Engineer: The target is the bacterial RNA-binding protein KhpA: MTEARNSDPASLVEYIARSLVRNPDDVQVLPVKSPASLILELRVNKDDIGMIIGKGGRIAKAVRVLLNAISVKKIILDDGREERYQKVLLEIVDEA

The starting nanobody, numbered sequentially along its chain, is: QVQLQESGGGLVQAGGSLRLSCAASRSLSSIKATNWYRQPPGMQRELVATIVRSGRTDYADSVKGRFTISRDRARNTVYLQMNSLKPEDTGVYYCNAQLYRYGSYEPDNYWGQGTQVTVSS

Predicted starting complex, target first:
């Protein structure tokens, strides 16, 4: 049994991103702990960045709204401990 | 593996400012996140500011609006500008670099030696 929970914010972003892109196997979500926030770095194939951002940035904005609204703002560490956060933030990492 | 060297600490009166520097031995683009921690006298270290690879920053509530983390990629250096300093900001300030670890949410952490900041009333 893996230690990761399926309902955590990183899994949510991964699911959404894989559903939007042409290259789902290139989707990677890397969480970063910060003082008040869990920052999710989303990496995708360079050809898929536009699909994640969307026209006028509206898809990225919608994902950020969802992350602000979710009730589960935590990650599960390798030793099974939970770390909880007041906010979950999305950073879409541009290639290079 | 990364080596970190802090500088810029010292003694300052309340209301004053200091700028801390953290020079990294490798490109900042290879570092997941760079952090400033502080350890007040007789207390545990606490995370006060973070800058991630993309440039996004975050702060502890106790320093928000007064401290600014920034970076100079050409010099592989991260800064902490500390304004409106208070006696409770006194402590040893540590630079911390988080490097990616494949297959894990847990990063590898590297620490500098720390720089003392003392804010007198």
């Amino acid at each position: 049994m893996t230690e990761a929970r399926n309902s955590d914010p990183a899994s949510l972003v991964e699911y959404i991103a894989r559903s939007l892109v042409r290259n789902p196997d290139d989707v990677q979500v890397l969480p970063v702990k910060s003082p008040a926030s869990l920052i999710l770095e989303l990496r995708v194939n360079k050809d898929d960045i536009g699909m994640i951002i969307g026209k006028g940035g509206r898809i990225a904005k919608a994902v950020r709204v969802l992350l602000n609204a979710i009730s589960v703002k935590k990650i599960i560490l390798d030793d099974g401990r939970e770390e909880r956060y007041q906010k979950v933030l999305l950073e879409i990492v541009d290639e290079a | 593996q990364v080596q970190l060297q802090e500088s810029g600490g010292g003694l300052v009166q309340a209301g004053g400012s200091l700028r801390l520097s953290c020079a990294a031995s490798r490109s900042l683009s290879s570092i997941k996140a760079t952090n400033w921690y502080r350890q007040p006298p007789g207390m545990q270290r606490e995370l006060v500011a973070t800058i991630v690879r993309s440039g996004r920053t975050d702060y502890a509530d106790s320093v928000k609006g007064r401290f600014t983390i920034s970076r100079d990629r050409a010099r592989n250096t991260v800064y902490l500008q500390m304004n409106s300093l208070k006696p409770e900001d006194t402590g040893v300030y540590y630079c911390n670099a988080q490097l990616y670890r494949y297959g894990s949410y847990e990063p590898d952490n590297y620490w500098g030696q720390g720089t003392q900041v003392t804010v007198s009333s």

Analyst: Every structure and binding outcome here is a model's prediction rather than a measurement.

Engineer: What is the expected binding outcome of S54N, in the binder's CDR2?

Analyst: Probably much diminished binding, so the starting design remains the baseline. Binder S54 hydrogen bonds to target E91. The longer asparagine may fit poorly in this design, but the variant has no reliable pose in which to check that.

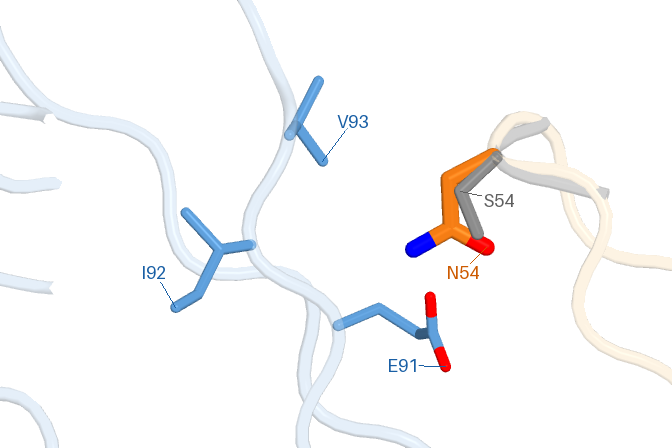
S54N is overlaid on the earlier pose near target E91 and V93, with the old side chain gray, the new one orange and target residues blue. Here and below, any dashes link polar atoms that lie close in one sampled model; a bond that most other predictions lack is treated as absent in the text.

Engineer: Up, down or flat: how does S54A/R101D/Y105V, spanning CDR2 and CDR3, affect predicted binding?

Analyst: Far down, and the baseline stands. Beforehand, binder S54 bonds to target E91, R101 grazes target D78, and Y105 rests on target P31. Afterward, the model cannot place the binder with confidence, and no single mutation can take the blame.

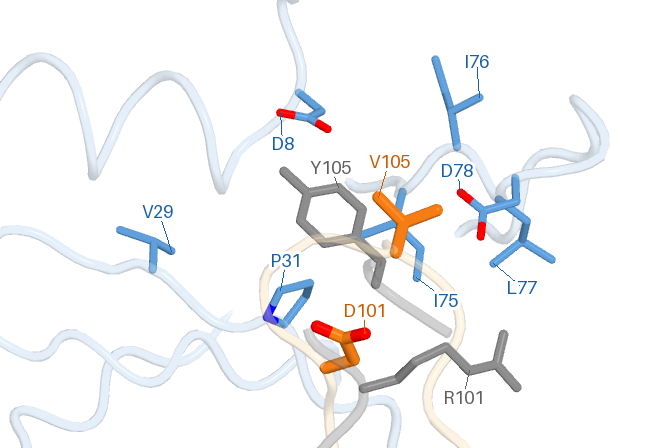
Y105V and R101D are shown with target D8, P31 and D78.

Engineer: Can Y105R, in CDR3, out-bind the baseline?

Analyst: Yes, it is predicted to, and it becomes the baseline. The tyrosine lies against target P31. Arginine keeps that contact and adds packing on target R5 and I75, a salt bridge to D8, and hydrogen bonds to S11 and the I76 backbone, while its own backbone bonds to D78. Elsewhere, binder E106 gains a salt bridge to target R81, and binder Y100 loses its bond to target E41. Arginine's reach and charge seem to outweigh the nearby positive charge of target R5.

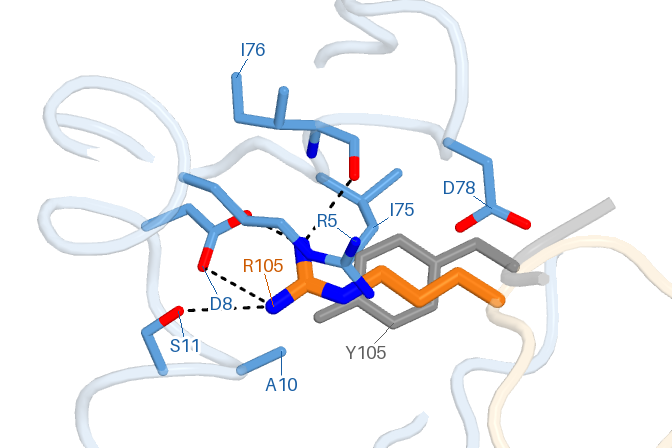
Y105R is shown with target R5, D8, S11, I76 and D78.

Engineer: True or false: S104L, next door in CDR3, weakens predicted binding.

Analyst: True, it becomes weaker, so serine stays. Binder S104 hydrogen bonds to target D78, whereas leucine only brushes target L30. On this baseline, the mutation appears to give up a polar contact for little in return.

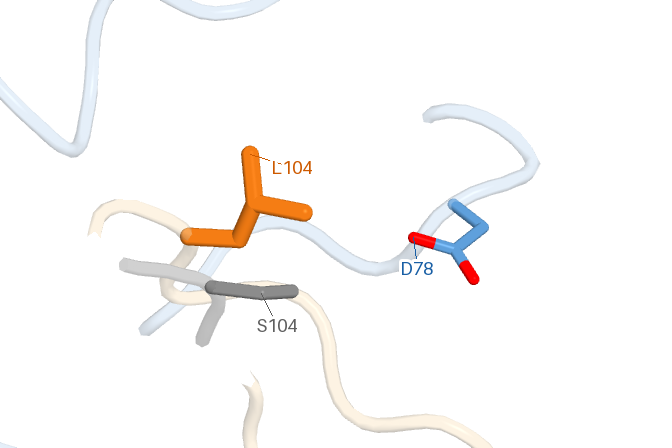
S104L is shown with target D78.

Engineer: What is the expected outcome of R56K, in CDR2?

Analyst: Probably unchanged binding, and it is not adopted. Binder R56 lies against target I39, L89 and E91, forming a salt bridge with E91. Lysine still touches L89 and E91 but loses I39 and the bridge, which suggests those two interactions are dispensable here.

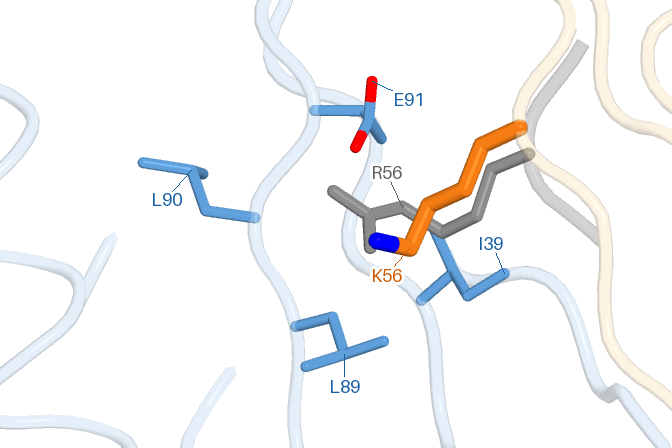
R56K is shown with target I39, L89 and E91.

Engineer: Up, down or flat: where does D58N, in CDR2, send predicted binding?

Analyst: Sharply down, so the baseline holds. Binder D58 sits against target S34 and P35, hydrogen bonding to S34 and the backbone of A36 and S37. Asparagine replaces an acceptor oxygen with a donor group, which may unsettle a loop grip that this design relies on. No dependable pose emerges to confirm it.

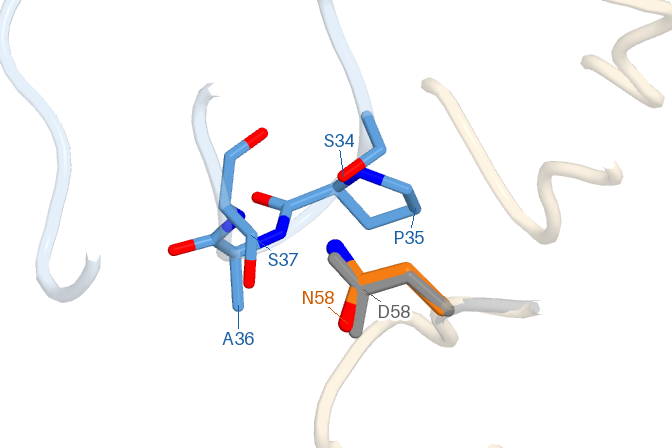
D58N is overlaid on the earlier pose beside target S34, P35, A36 and S37.

Engineer: Can R105N, in CDR3, out-bind the baseline?

Analyst: No, it falls short in the prediction, and arginine stays. Asparagine makes no lasting target contact, giving up the network around target D8, S11, I76 and D78. Binder E106 also loses its bridge to target R81. A short, neutral side chain probably cannot span this site.

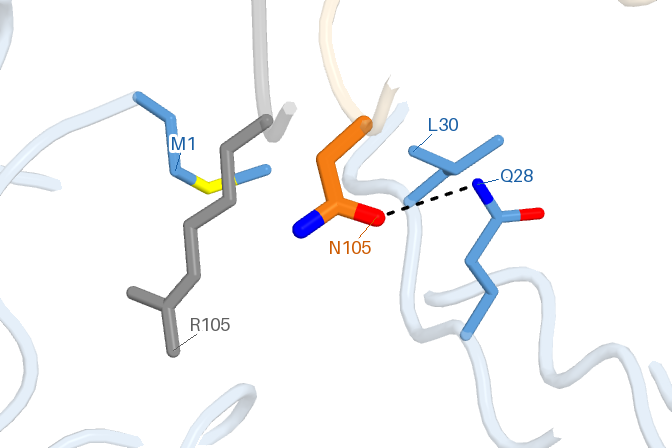
R105N is shown with the old binder overlaid on the new pose, near target M1, Q28 and L30.

Engineer: True or false: Y100G, in CDR3, makes the nanobody a weaker binder.

Analyst: False; predicted binding barely shifts, and the baseline is kept. Binder Y100 leans on target L30, which glycine hardly reaches. Meanwhile, binder R105 picks up target L77, and binder E106 is no longer close to the like-charged target D78. Either the tyrosine adds little or these shifts offset its loss.

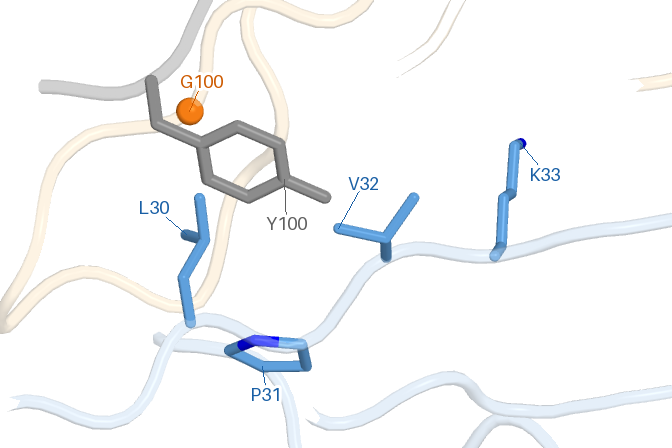
Y100G is shown with target L30, P31 and V32.

Engineer: What is the expected outcome of R53H, in CDR2?

Analyst: Probably about the same binding, so arginine remains. Binder R53 forms a salt bridge with target E95 but sits near the positive target R43. Histidine just skims target E41, R43 and V93. Losing an attraction and a repulsion together may even out.

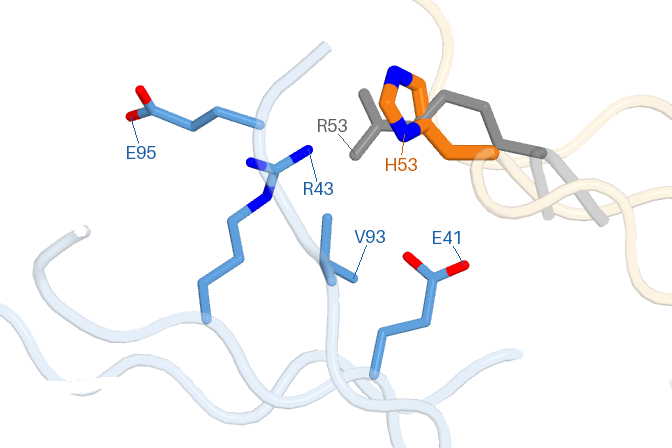
R53H is shown with target E41, R43, V93 and E95.

Engineer: Up, down or flat: how does R53E/S54Y/R105E, across CDR2 and CDR3, affect predicted binding?

Analyst: Steeply down, with no trustworthy pose, and the set is dropped. Glutamates replace the arginines that pair with target E95 and D8, and a bulky ring replaces the serine bonded to target E91. Charge repulsion and crowding are both plausible, but this round cannot separate them.

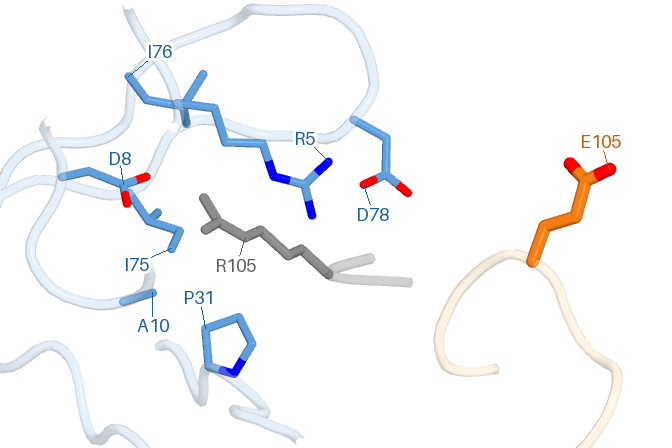
R105E is overlaid on the earlier pose near target R5, D8 and D78.

Engineer: Can D58K, in CDR2, out-bind the baseline?

Analyst: No, it is predicted to fall far short and is discarded. Binder D58 bonds to target S34 and the backbone of A36 and S37, while the lysine variant finds no convincing placement. A long, positive side chain that cannot accept hydrogen bonds probably suits this loop poorly.

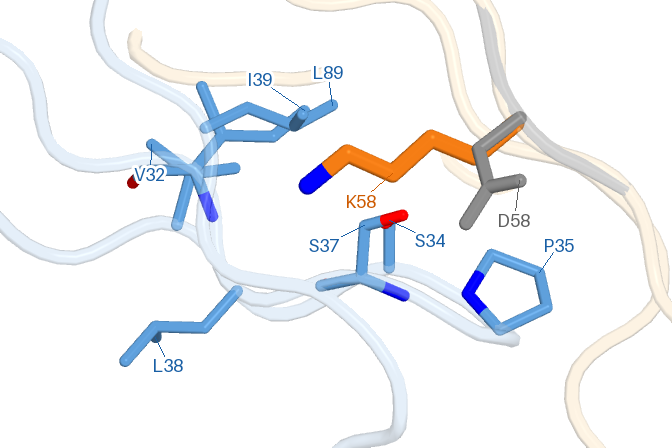
D58K is overlaid on the earlier pose near target S34, P35 and S37.

Engineer: True or false: K32P/D58N/Y100F, with a mutation in each CDR, weakens binding.

Analyst: False, it becomes a much stronger predicted binder and the new baseline. Binder K32 only grazes target E41, whereas proline settles against target L30. Binder F100 extends the tyrosine's contact with target L30 to P31 and V32, and binder Q98 gains a hydrogen bond to the target K33 backbone. Binder N58 keeps its bond and packing with target S34 but lets go of P35, A36 and S37.

Since D58N alone fares badly, its companions appear to compensate, perhaps through better nonpolar packing along the target strand. Their separate shares are unknown.

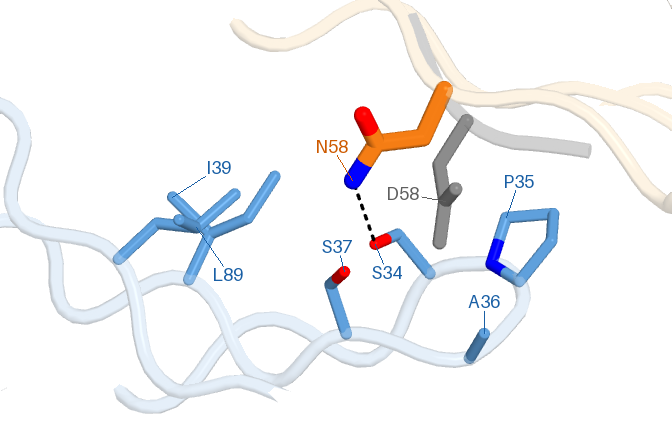
D58N is shown with target S34, P35, A36 and S37.

Engineer: What is the expected outcome of S54N on this baseline?

Analyst: Probably unchanged binding, so serine stays. Both side chains touch and hydrogen bond to target E91. Binder L47 and Q98 gain contact with target K33, while binder R105 loses its packing on target R5. The contacts do not explain the contrast with the first round, though a firmer interface elsewhere may make this position more forgiving.

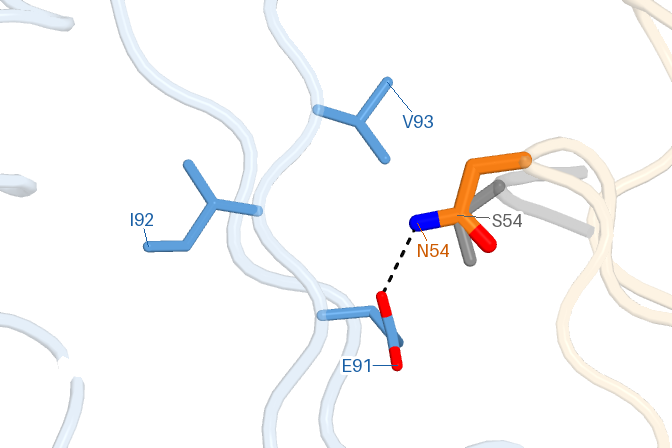
S54N is shown with target E91, I92 and V93.

Engineer: Up, down or flat: what does S54I do to predicted binding?

Analyst: Flat, and the baseline is unchanged. Isoleucine still rests against target E91 but cannot make serine's hydrogen bond. That bond therefore looks optional in this design.

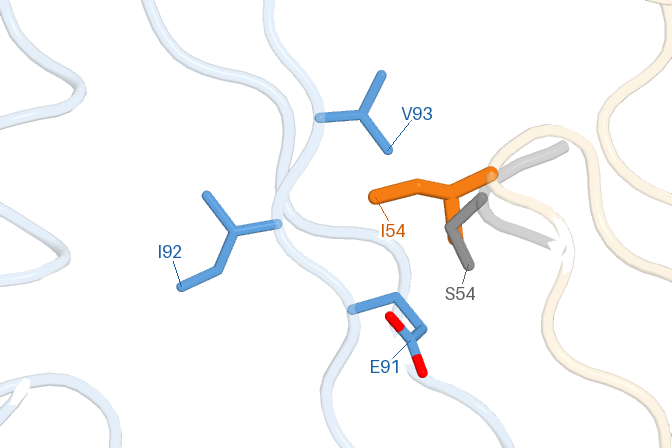
S54I is shown with target E91, I92 and V93.

Engineer: Can S104L, in CDR3, out-bind the current baseline?

Analyst: Yes, in the prediction it can, and it is carried forward. Serine's hydrogen bond to target D78 goes again, but this time leucine lies against D78. Binder E106 also bonds to that residue through its own backbone, and binder framework residue L47 gains contact with target K33. These replacements may explain why the mutation now helps.

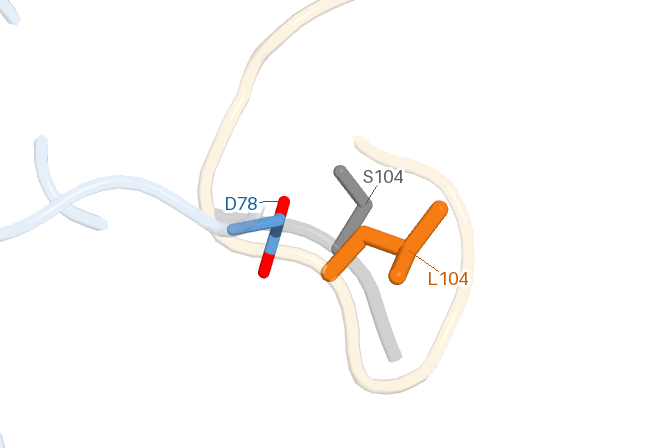
S104L is shown beside target D78.

Engineer: True or false: N35S/F100Y/Y102E, in CDR1 and CDR3, weakens predicted binding.

Analyst: True, it becomes far weaker, and the baseline holds. Binder N35 brushes target K33 and binder Y102 rests on target Q28, but neither replacement holds a steady contact. Binder Y100 keeps target L30 and P31 and bonds to the P31 backbone, yet loses V32.

Elsewhere, binder R56 loses target I39, binder R105 loses target P31 and the I76 bond, and binder E106 comes near the like-charged target D78. The more polar set seems to loosen packing widely, though no one mutation is isolated.

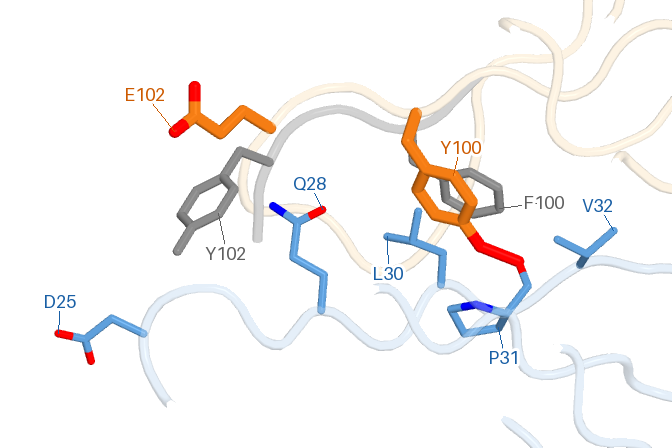
F100Y and Y102E are shown with target Q28, L30, P31 and V32.

Engineer: What is the expected outcome of P32Y, in CDR1?

Analyst: Probably greatly diminished binding, so proline stays. Binder P32 sits against target L30, while the tyrosine variant cannot be placed reliably. The large ring may crowd the site, or the loop may miss proline's rigidity.

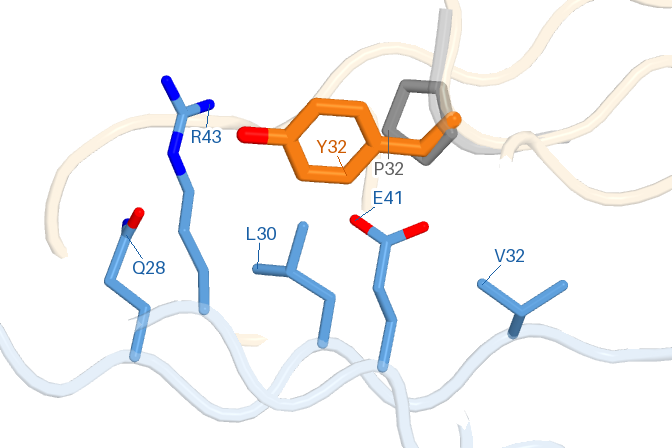
P32Y is overlaid on the earlier pose near target L30, V32 and E41.

Engineer: Up, down or flat: how does R105W, in CDR3, affect predicted binding?

Analyst: Down, so arginine is retained. Tryptophan still covers target R5, P31 and I75, lies against A10 and S11, and bonds to the V29 backbone. However, it gives up the salt bridge to target D8 and the bonds to S11, I76 and D78. Binder Y102 also loses target Q28, and binder E106 nears the negative target D78. Broad packing apparently cannot replace arginine's polar network.

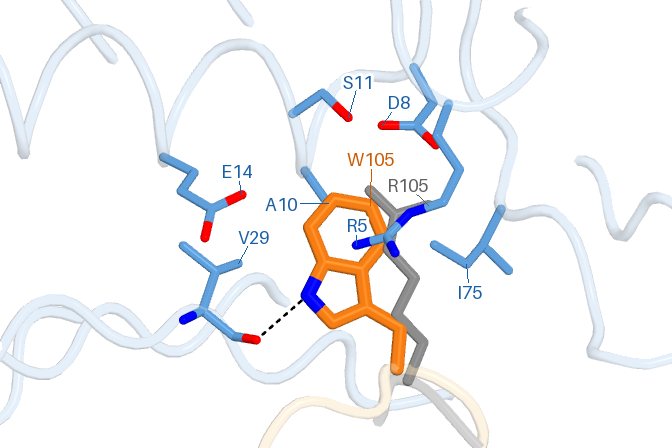
R105W is shown with target R5, D8, A10, S11, V29 and I75.

Engineer: Which design comes out best overall?

Analyst: The one carrying K32P/D58N/Y100F/S104L/Y105R, which has a confidently modelled interface and is predicted to bind far better than the start. Its sequence is: QVQLQESGGGLVQAGGSLRLSCAASRSLSSIPATNWYRQPPGMQRELVATIVRSGRTNYADSVKGRFTISRDRARNTVYLQMNSLKPEDTGVYYCNAQLFRYGLREPDNYWGQGTQVTVSS

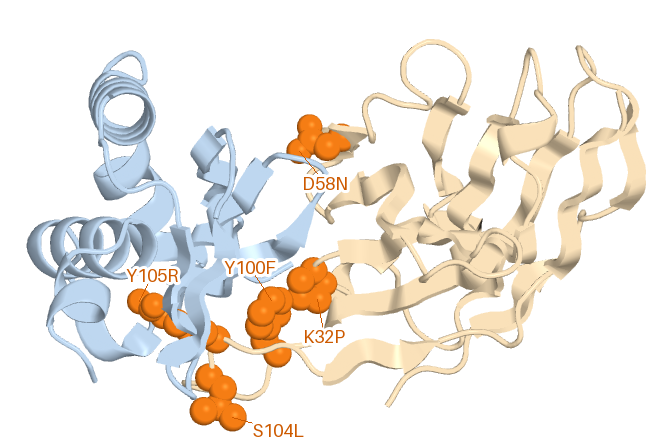
The whole final complex shows the target in pale blue and the binder in pale orange, with side chains that differ from the start as orange spheres.

Engineer: What does this target want from a binder?

Analyst: The predictions favor arginine at binder position 105, reaching target D8, S11 and the I76 backbone, over tyrosine, asparagine or tryptophan. They also favor nonpolar cover for the target strand from L30 to V32, supplied by binder P32 and F100, although these arrive together with N58. With that set in place, leucine is preferred at binder 104, against target D78, while binder E106 pairs with target R81.

In CDR2, they favor a short polar residue at 58 that bonds to target S34, with asparagine succeeding only alongside binder P32 and F100. Binder 56 accepts arginine or lysine against target L89 and E91, and binder 53 tolerates histidine. Binder 54 takes asparagine or isoleucine in the improved design.

The predictions argue against lysine at binder 58 and tyrosine at 32. Every combination adding acidic residues to CDR3 also fares badly, though charge is not isolated as the cause. Context matters throughout, since S54N, D58N and S104L each fare differently depending on the rest of the binder.